Engineer: Which surface does this antibody Fv cover on its target, a BRCT domain-containing protein from Clostridium?

The target sequence: MTEVMIDRVDSRNFNYDEGRKTLENEVVVFTGRGFTVRWELAQFARNCRAKVESTVTSRTTLLIVGEKPGGKLIKAKKMGCKIISCDDFYNILMGKDEENDIKEIELSLDILNI

The starting heavy-chain and light-chain sequences: VH: QVQLQESGPGLVKPSETLSLTCTVSGGSISNPNYFWGWIRQPPGKGLEWIGSISQFGLTTYNPSLKSRVTISVDTSKNQFSLKMNSMTAADTAVYYCARIHVIELDYDSDTQIVYFDYWGQGTLVTVSS VL: QSALTQPPSVSGAPGQRVAISCTGSSAYIGDSTYIHWYQQLPRTAPKLLIYGGTNRASGVPDRFSGSQSGTSASLVITGLQPEDEADYFCQSVDPSTKVFVFGTGTKVTVL

Backbone model:
Amino acid sequence: MTEVMIDRVDSRNFNYDEGRKTLENEVVVFTGRGFTVRWELAQFARNCRAKVESTVTSRTTLLIVGEKPGGKLIKAKKMGCKIISCDDFYNILMGKDEENDIKEIELSLDILNI
Amino acid sequence: QVQLQESGPGLVKPSETLSLTCTVSGGSISNPNYFWGWIRQPPGKGLEWIGSISQFGLTTYNPSLKSRVTISVDTSKNQFSLKMNSMTAADTAVYYCARIHVIELDYDSDTQIVYFDYWGQGTLVTVSS
Amino acid sequence: QSALTQPPSVSGAPGQRVAISCTGSSAYIGDSTYIHWYQQLPRTAPKLLIYGGTNRASGVPDRFSGSQSGTSASLVITGLQPEDEADYFCQSVDPSTKVFVFGTGTKVTVL
């Protein structure tokens, strides 16, 4: 039996103090599927003192985009909101710069020889 | 097929702490579509949800038990655990662990279906002096 | 005082139809919530029977069906069999608090 991909995400490694430097006072909306269920993603953002709303409005400052995003993405682009991926959001929670994330993942895979 | 198995003592003295572990096999506890829960059933009575935990360590507890319950997860061992302080005779029950399946119906709404799809066999915990 | 109420017992002869109600406040049964049903045979763990109000879990016979409307849900067993003698529980989750609640339970007796 082939093992289903296991995504080991451990919130013990989240650095909310560092995440707050990026996310505090942002008005955040989520669209599409992220690395976990919506209410957990929302709680992680709130732990960084972001405000989470369900719809894109003129108050919205940040859209976080997962897989298969809906009409919220179109509206956010039209309004000029800042848009990041859910992977970028994960890296903010980890306290890492966005540009280092891909390099760290690739190095880890290479080292594991998997 | 995923299987869940409770382990821990079957007898606890009054005022002491219950500690139970659920071992998950045939599937990963780190799958984001699942939460992990504890439920109990006093002999001859109904089911009472105790609490749940995600692979990320986020917990939700039954408000009536919250002051004395701690649920934890160890993804490296594929296990999650229950601690319940200050046990009394009223806490005598069969304790079950279970997998909670979360189905998101619309990724742009918060509409979800949330239920227990697989249960452990249960372990009887008796509180007696 | 449970948030979800079921009749304590129902009975029927083999081949008959029985229905089990599950009622509660709009926080637990309403437009944004779904009722799930579990069968518990004597001295065994509960087993998922119906999820999402109407969907049968894998391996559950067609004689089991669920429905949900307003603040009420129902589990119906047609063609009642002796092996259906068990306890049945409904379950919901409050969408705002993420608190899970079980119904009070119904014993089905096959006469």

Analyst: It covers the target helix bearing Arg38, Trp39, Glu40 and Phe44, the loop leading into it, and patches around Val9 and Lys72. Numbering runs sequentially along each chain, without an antibody scheme. Every structure and change in binding here comes from computation, not measurement.

Engineer: How does the opening round go, with heavy-chain Phe56→Leu in CDR-H2?

Analyst: It underperforms in silico and is dropped. Phe56 lies against target Val9, Thr36 and Phe44. The smaller leucine may fill that space less well, but the variant cannot be placed reliably.

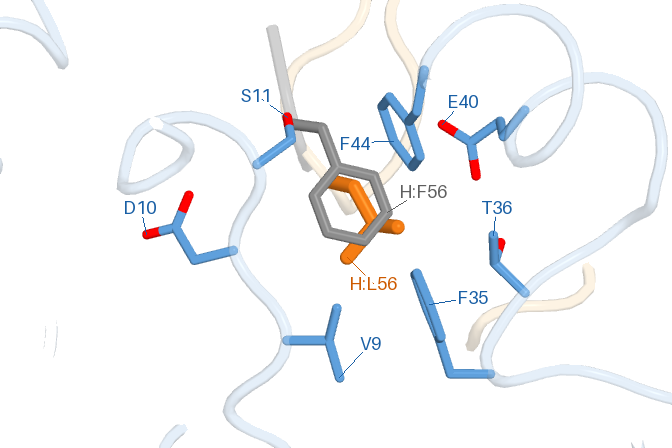
Heavy-chain Phe56→Leu near target Val9, Thr36 and Phe44, with the old side chain gray, the new orange and target residues blue. These views use one predicted model apiece and draw its polar contacts as dashes; the text goes by what most predictions agree on, which may be fewer bonds.

Engineer: And heavy-chain Asp108→Glu, in CDR-H3?

Analyst: It is predicted to be harmless, without displacing the current lead. The longer acid keeps the hydrogen bond to target Thr31 and trades backbone partners Gly32 and Gly71 for Lys72, suggesting some room to adjust.

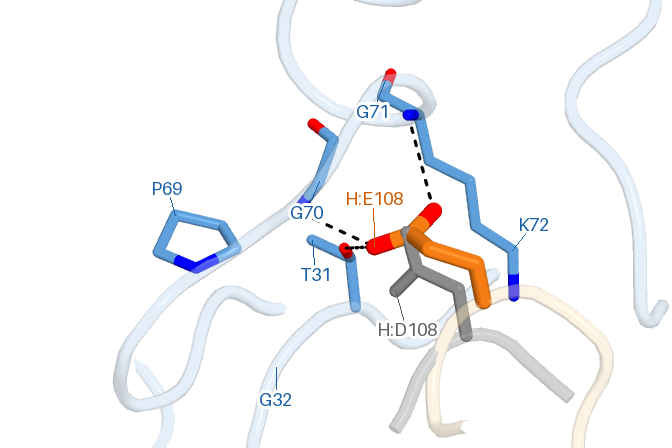
Heavy-chain Asp108→Glu near target Thr31, Gly70 and Lys72.

Engineer: What about heavy-chain Gly57→Arg, in CDR-H2?

Analyst: That outperforms in silico and becomes the current lead. Glycine grazes target Ser11, and arginine only brushes Ser11 and Arg12. Heavy-chain Phe56 gains contact with target Phe14, so the benefit may be indirect.

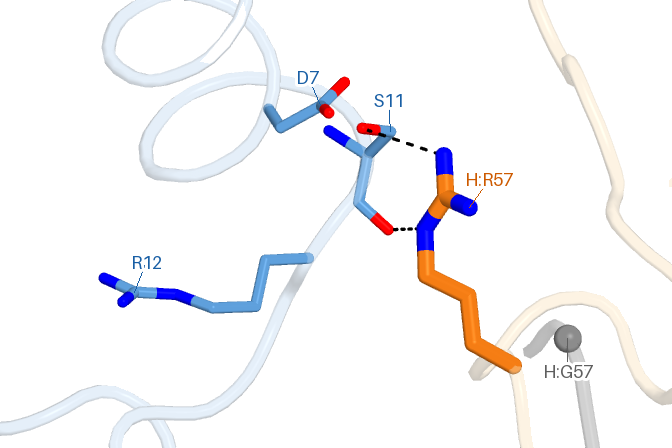
Heavy-chain Gly57→Arg near target Asp7, Ser11 and Arg12.

Engineer: How does heavy-chain Phe56→Leu fare on that background?

Analyst: It is predicted to be harmful and is discarded. The ring sits among target Phe14, Phe35, Thr36 and Phe44. Losing aromatic packing could explain this, though leucine's placement is uncertain.

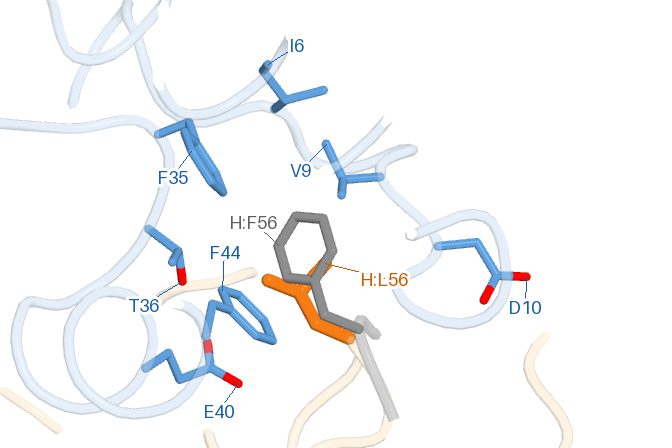
Heavy-chain Phe56→Leu near target Phe35, Thr36 and Phe44.

Engineer: What does heavy-chain Phe35→Trp do in CDR-H1?

Analyst: It underperforms the current lead in silico. Phenylalanine rests on target Val37, Trp39 and Glu40. Tryptophan may be too bulky there, but no dependable pose emerges to show it.

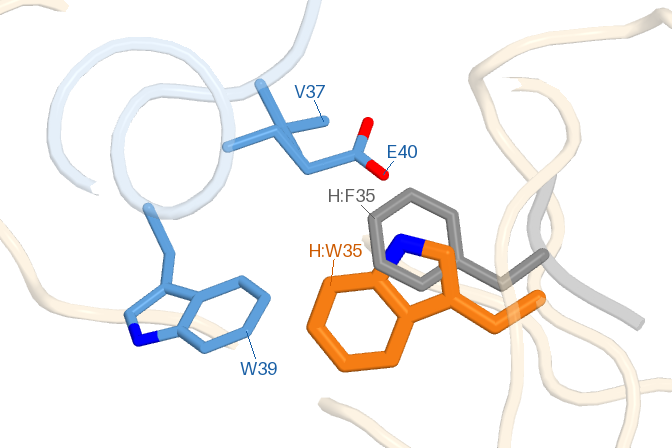
Heavy-chain Phe35→Trp near target Val37, Trp39 and Glu40.

Engineer: Suppose heavy-chain Phe56→Leu comes with heavy-chain Leu58→Arg?

Analyst: The pair is predicted to be very harmful. It removes the ring from the target's aromatic patch and puts a charge where Leu58 meets target Glu40 and Gln43. Phe56→Leu alone costs less, so arginine probably adds damage, although the binding geometry is unresolved.

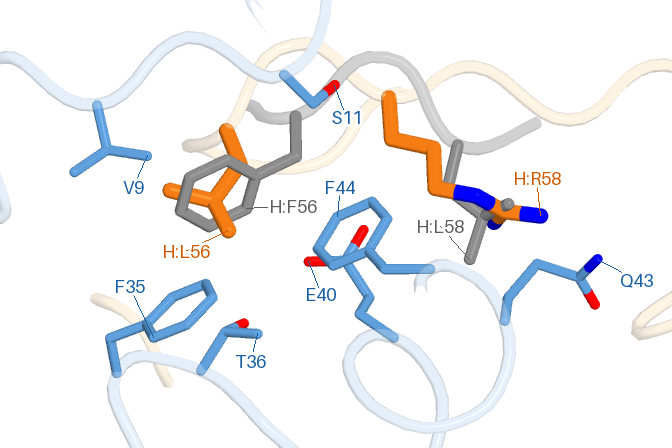
Heavy-chain Phe56→Leu and Leu58→Arg near target Glu40, Gln43 and Phe44.

Engineer: And heavy-chain Phe35→Met with heavy-chain Leu58→Gly?

Analyst: Together they underperform in silico, so the current lead stands. Both original side chains cover the target helix around Glu40. A flexible methionine and a bare glycine plausibly cover it less well, but the pose is doubtful and neither can be singled out.

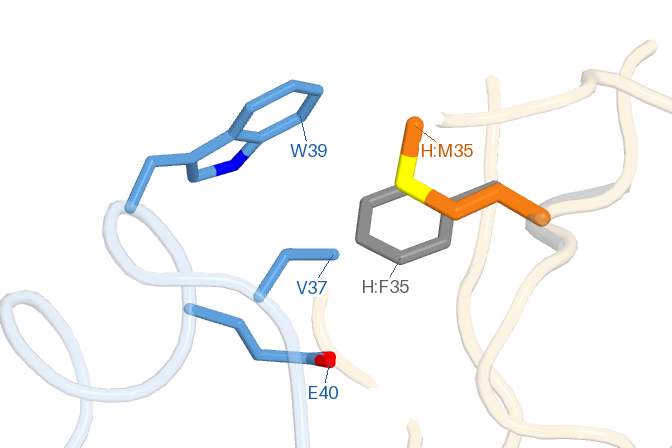
Heavy-chain Phe35→Met, laid onto the earlier design's pose, near target Val37, Trp39 and Glu40.

Engineer: What happens with heavy-chain Asp108→Asn?

Analyst: The prediction is neutral, and aspartate stays. Asparagine keeps the hydrogen bond to target Thr31 and adds one to the Gly32 backbone, while losing Lys72. Hydrogen bonding seems to matter more here than negative charge.

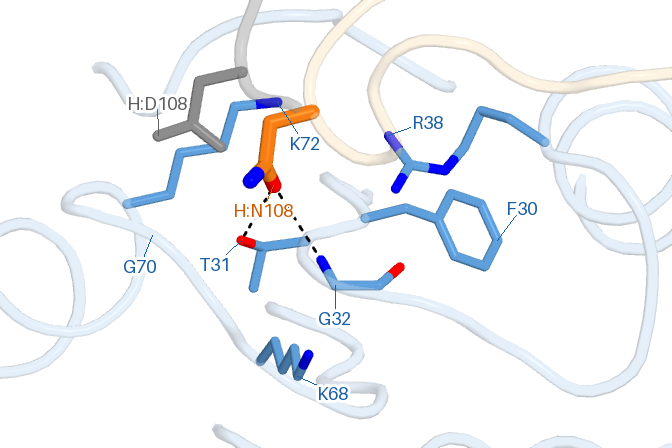
Heavy-chain Asp108→Asn near target Thr31, Gly32 and Lys72.

Engineer: How about heavy-chain Gln112→Asp, in CDR-H3?

Analyst: It is predicted to be harmless but is not kept. Glutamine leans on target Trp39, which the shorter aspartate hardly reaches, so that contact appears dispensable.

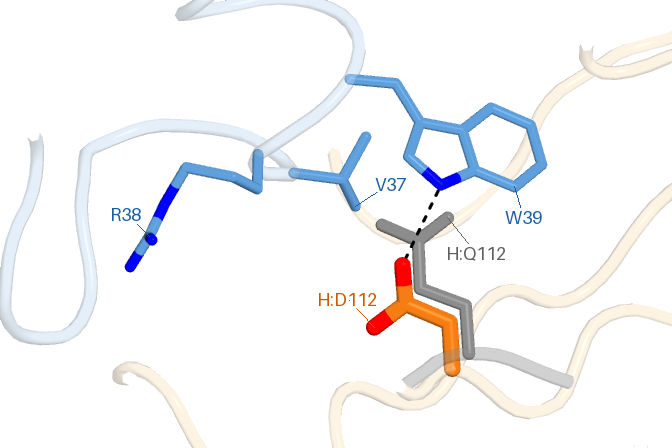
Heavy-chain Gln112→Asp near target Trp39.

Engineer: And heavy-chain Glu104→Asp, in the same loop?

Analyst: This mutation is predicted to be helpful and carries forward. Both acids touch target Val37 and hydrogen-bond to the Arg38 backbone, while aspartate loses a salt bridge to Arg33. The contacts don't explain the gain, though a shorter side chain may be easier to hold in place.

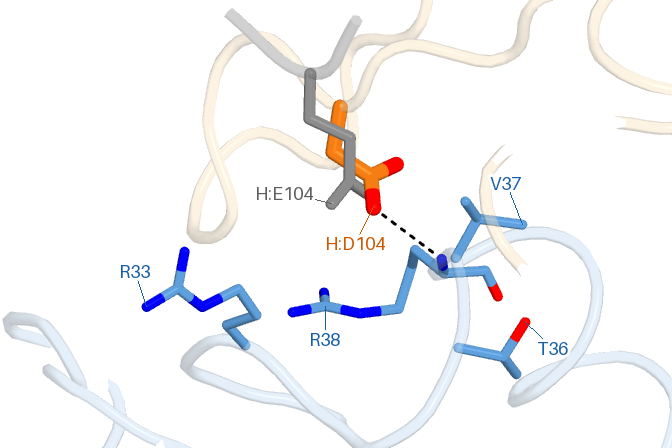
Heavy-chain Glu104→Asp near target Arg33, Val37 and Arg38.

Engineer: What comes of heavy-chain Tyr107→Phe plus heavy-chain Asp108→Arg?

Analyst: The combination underperforms in silico. Phenylalanine preserves tyrosine's contacts with target Gly32, Arg33 and Arg38. Arginine loses the hydrogen bonds to target Thr31 and Gly71, and heavy-chain Asp110 loses its salt bridge to target Lys72. A positive charge beside that lysine is the likelier problem, but neither mutation is isolated.

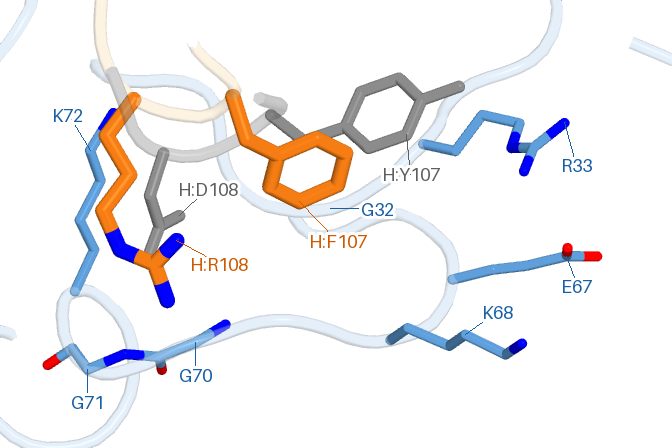
Heavy-chain Tyr107→Phe and Asp108→Arg near target Gly32, Arg33 and Lys72.

Engineer: What about heavy-chain Asp110→Asn, also in CDR-H3?

Analyst: It is predicted to be harmful, so aspartate remains. Salt bridges to target Arg38 and Lys72 give way to just a hydrogen bond with Arg38. With the shape almost unchanged, the lost charge is the probable cause.

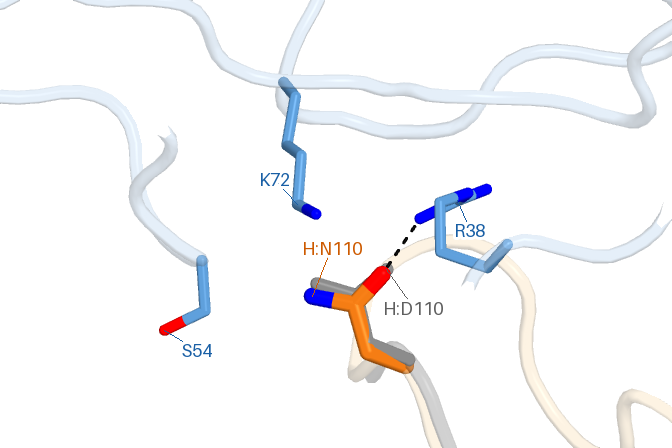
Heavy-chain Asp110→Asn near target Arg38 and Lys72.

Engineer: And heavy-chain Ser54→Thr, in CDR-H2?

Analyst: It comes out level in silico and is not adopted. Threonine retains the hydrogen bond to target Glu40 and adds packing there. Heavy-chain Asp110 loses its bridge to target Lys72, perhaps offsetting the added contacts.

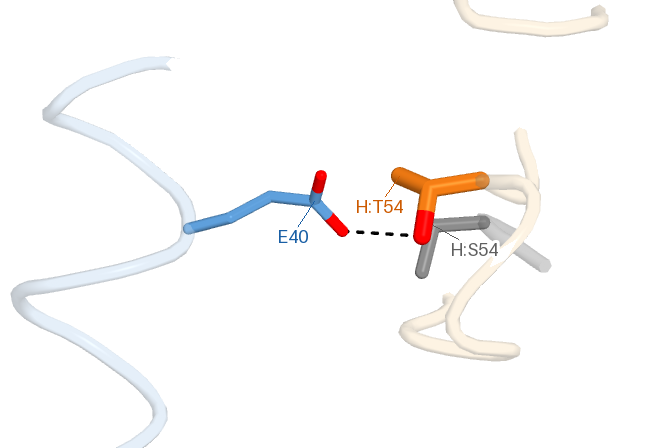
Heavy-chain Ser54→Thr beside target Glu40.

Engineer: How does a round with heavy-chain Pro32→Gly in CDR-H1 and light-chain Lys98→Met in CDR-L3 turn out?

Analyst: It outperforms in silico by a wide margin and becomes the current lead. Glycine gives up proline's packing on target Ile6 and Thr36, while methionine meets target Trp39 as lysine did, without the charge. Heavy-chain Gln55 gains a hydrogen bond to target Thr36, and the heavy-chain Phe56 backbone one to Glu40, as heavy-chain Gln112 and Val114 leave Trp39. CDR-H2 may be seating better, but the credit cannot be divided between the mutations.

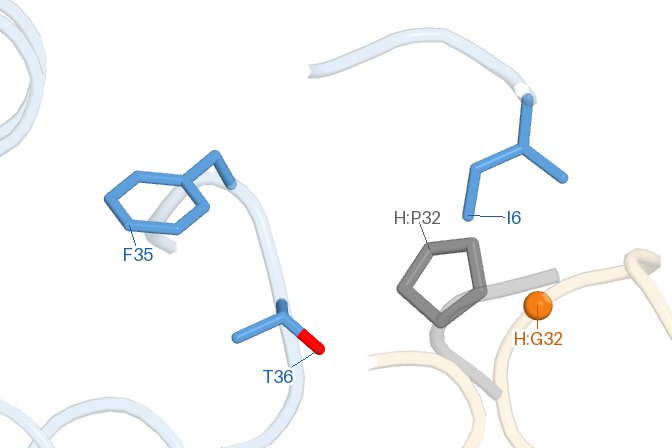
Heavy-chain Pro32→Gly near target Ile6, Phe35 and Thr36.

Engineer: What does heavy-chain Phe56→Leu do in this setting?

Analyst: Here it is predicted to be helpful and is kept. Leucine gives up target Phe14 and Phe35 and reaches Ile6, retaining Val9, Thr36, Phe44 and the backbone hydrogen bonds to Ser11 and Glu40. Light-chain Ser96 also gains a backbone hydrogen bond to target Arg46. Since this mutation underperforms on earlier backgrounds, the intervening changes probably alter what fits, perhaps by freeing Ile6 from heavy-chain Pro32.

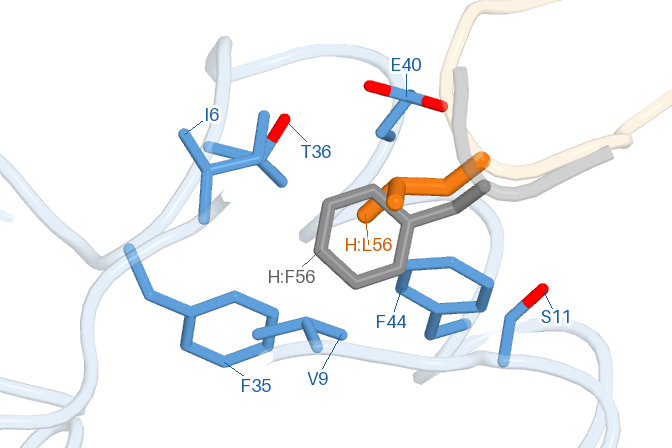
Heavy-chain Phe56→Leu near target Ile6, Val9, Thr36 and Phe44.

Engineer: And heavy-chain Leu58→Asp?

Analyst: It underperforms badly in silico and is rejected. Leucine spans target Trp39, Glu40, Gln43 and Phe44. Aspartate keeps only Phe44 of these and, despite a new backbone hydrogen bond to Ser11, brings negative charge close to Glu40. Heavy-chain Gln55 loses its hydrogen bonds too. Repulsion and lost nonpolar cover are likely causes.

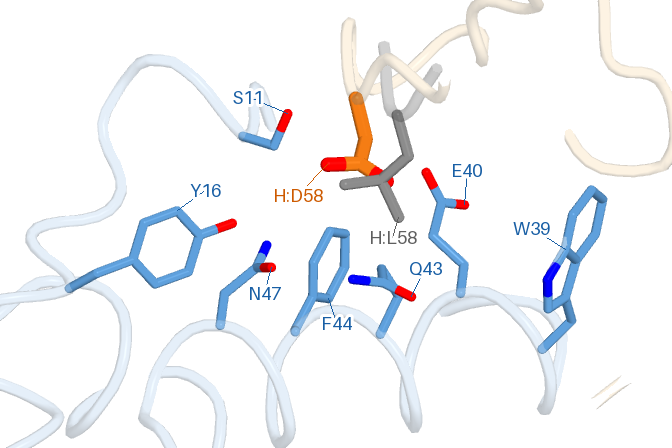
Heavy-chain Leu58→Asp near target Trp39, Glu40, Gln43 and Phe44.

Engineer: What about heavy-chain Asn33→Gln in CDR-H1 with light-chain Ser96→Asn in CDR-L3?

Analyst: The pair is predicted to be harmless, leaving the current lead in place. Glutamine loses asparagine's contact with target Val37. Light-chain position 96 still hydrogen-bonds to target Trp39 and Arg46 through its backbone, which may explain its tolerance.

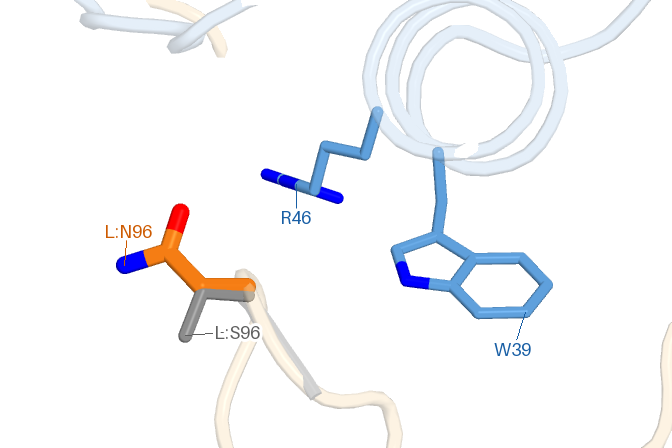
Light-chain Ser96→Asn near target Trp39 and Arg46.

Engineer: Which design is best overall?

Analyst: The one with heavy-chain Pro32→Gly, Phe56→Leu, Gly57→Arg and Glu104→Asp, plus light-chain Lys98→Met. It far outperforms the start in silico, with a confidently modelled interface.

Its sequences: VH: QVQLQESGPGLVKPSETLSLTCTVSGGSISNGNYFWGWIRQPPGKGLEWIGSISQLRLTTYNPSLKSRVTISVDTSKNQFSLKMNSMTAADTAVYYCARIHVIDLDYDSDTQIVYFDYWGQGTLVTVSS VL: QSALTQPPSVSGAPGQRVAISCTGSSAYIGDSTYIHWYQQLPRTAPKLLIYGGTNRASGVPDRFSGSQSGTSASLVITGLQPEDEADYFCQSVDPSTMVFVFGTGTKVTVL

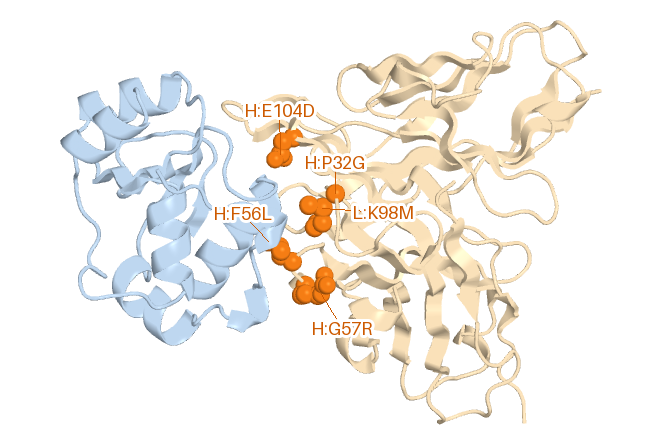
The whole final complex, target pale blue and binder pale orange, with side chains that differ from the start as orange spheres.

Engineer: So what does this target want from a binder?

Analyst: The predictions favor nonpolar cover over its helix and the adjoining patch: heavy-chain Phe35, Leu58 and a hydrophobic residue at 56, where leucine wins only in the later background. That background includes heavy-chain Gly32 and light-chain Met98, supported only as a pair. Heavy-chain Ser54 and Gln55 supply hydrogen bonds to target Glu40, and Arg57 is preferred to glycine.

Along the target's basic stretch, the predictions favor a short acid at heavy-chain 104, a negative charge at 110, and an acid or amide at 108 that can hydrogen-bond to target Thr31. They argue against tryptophan at heavy-chain 35, charge at 58, neutralizing 110 and, less certainly, arginine at 108.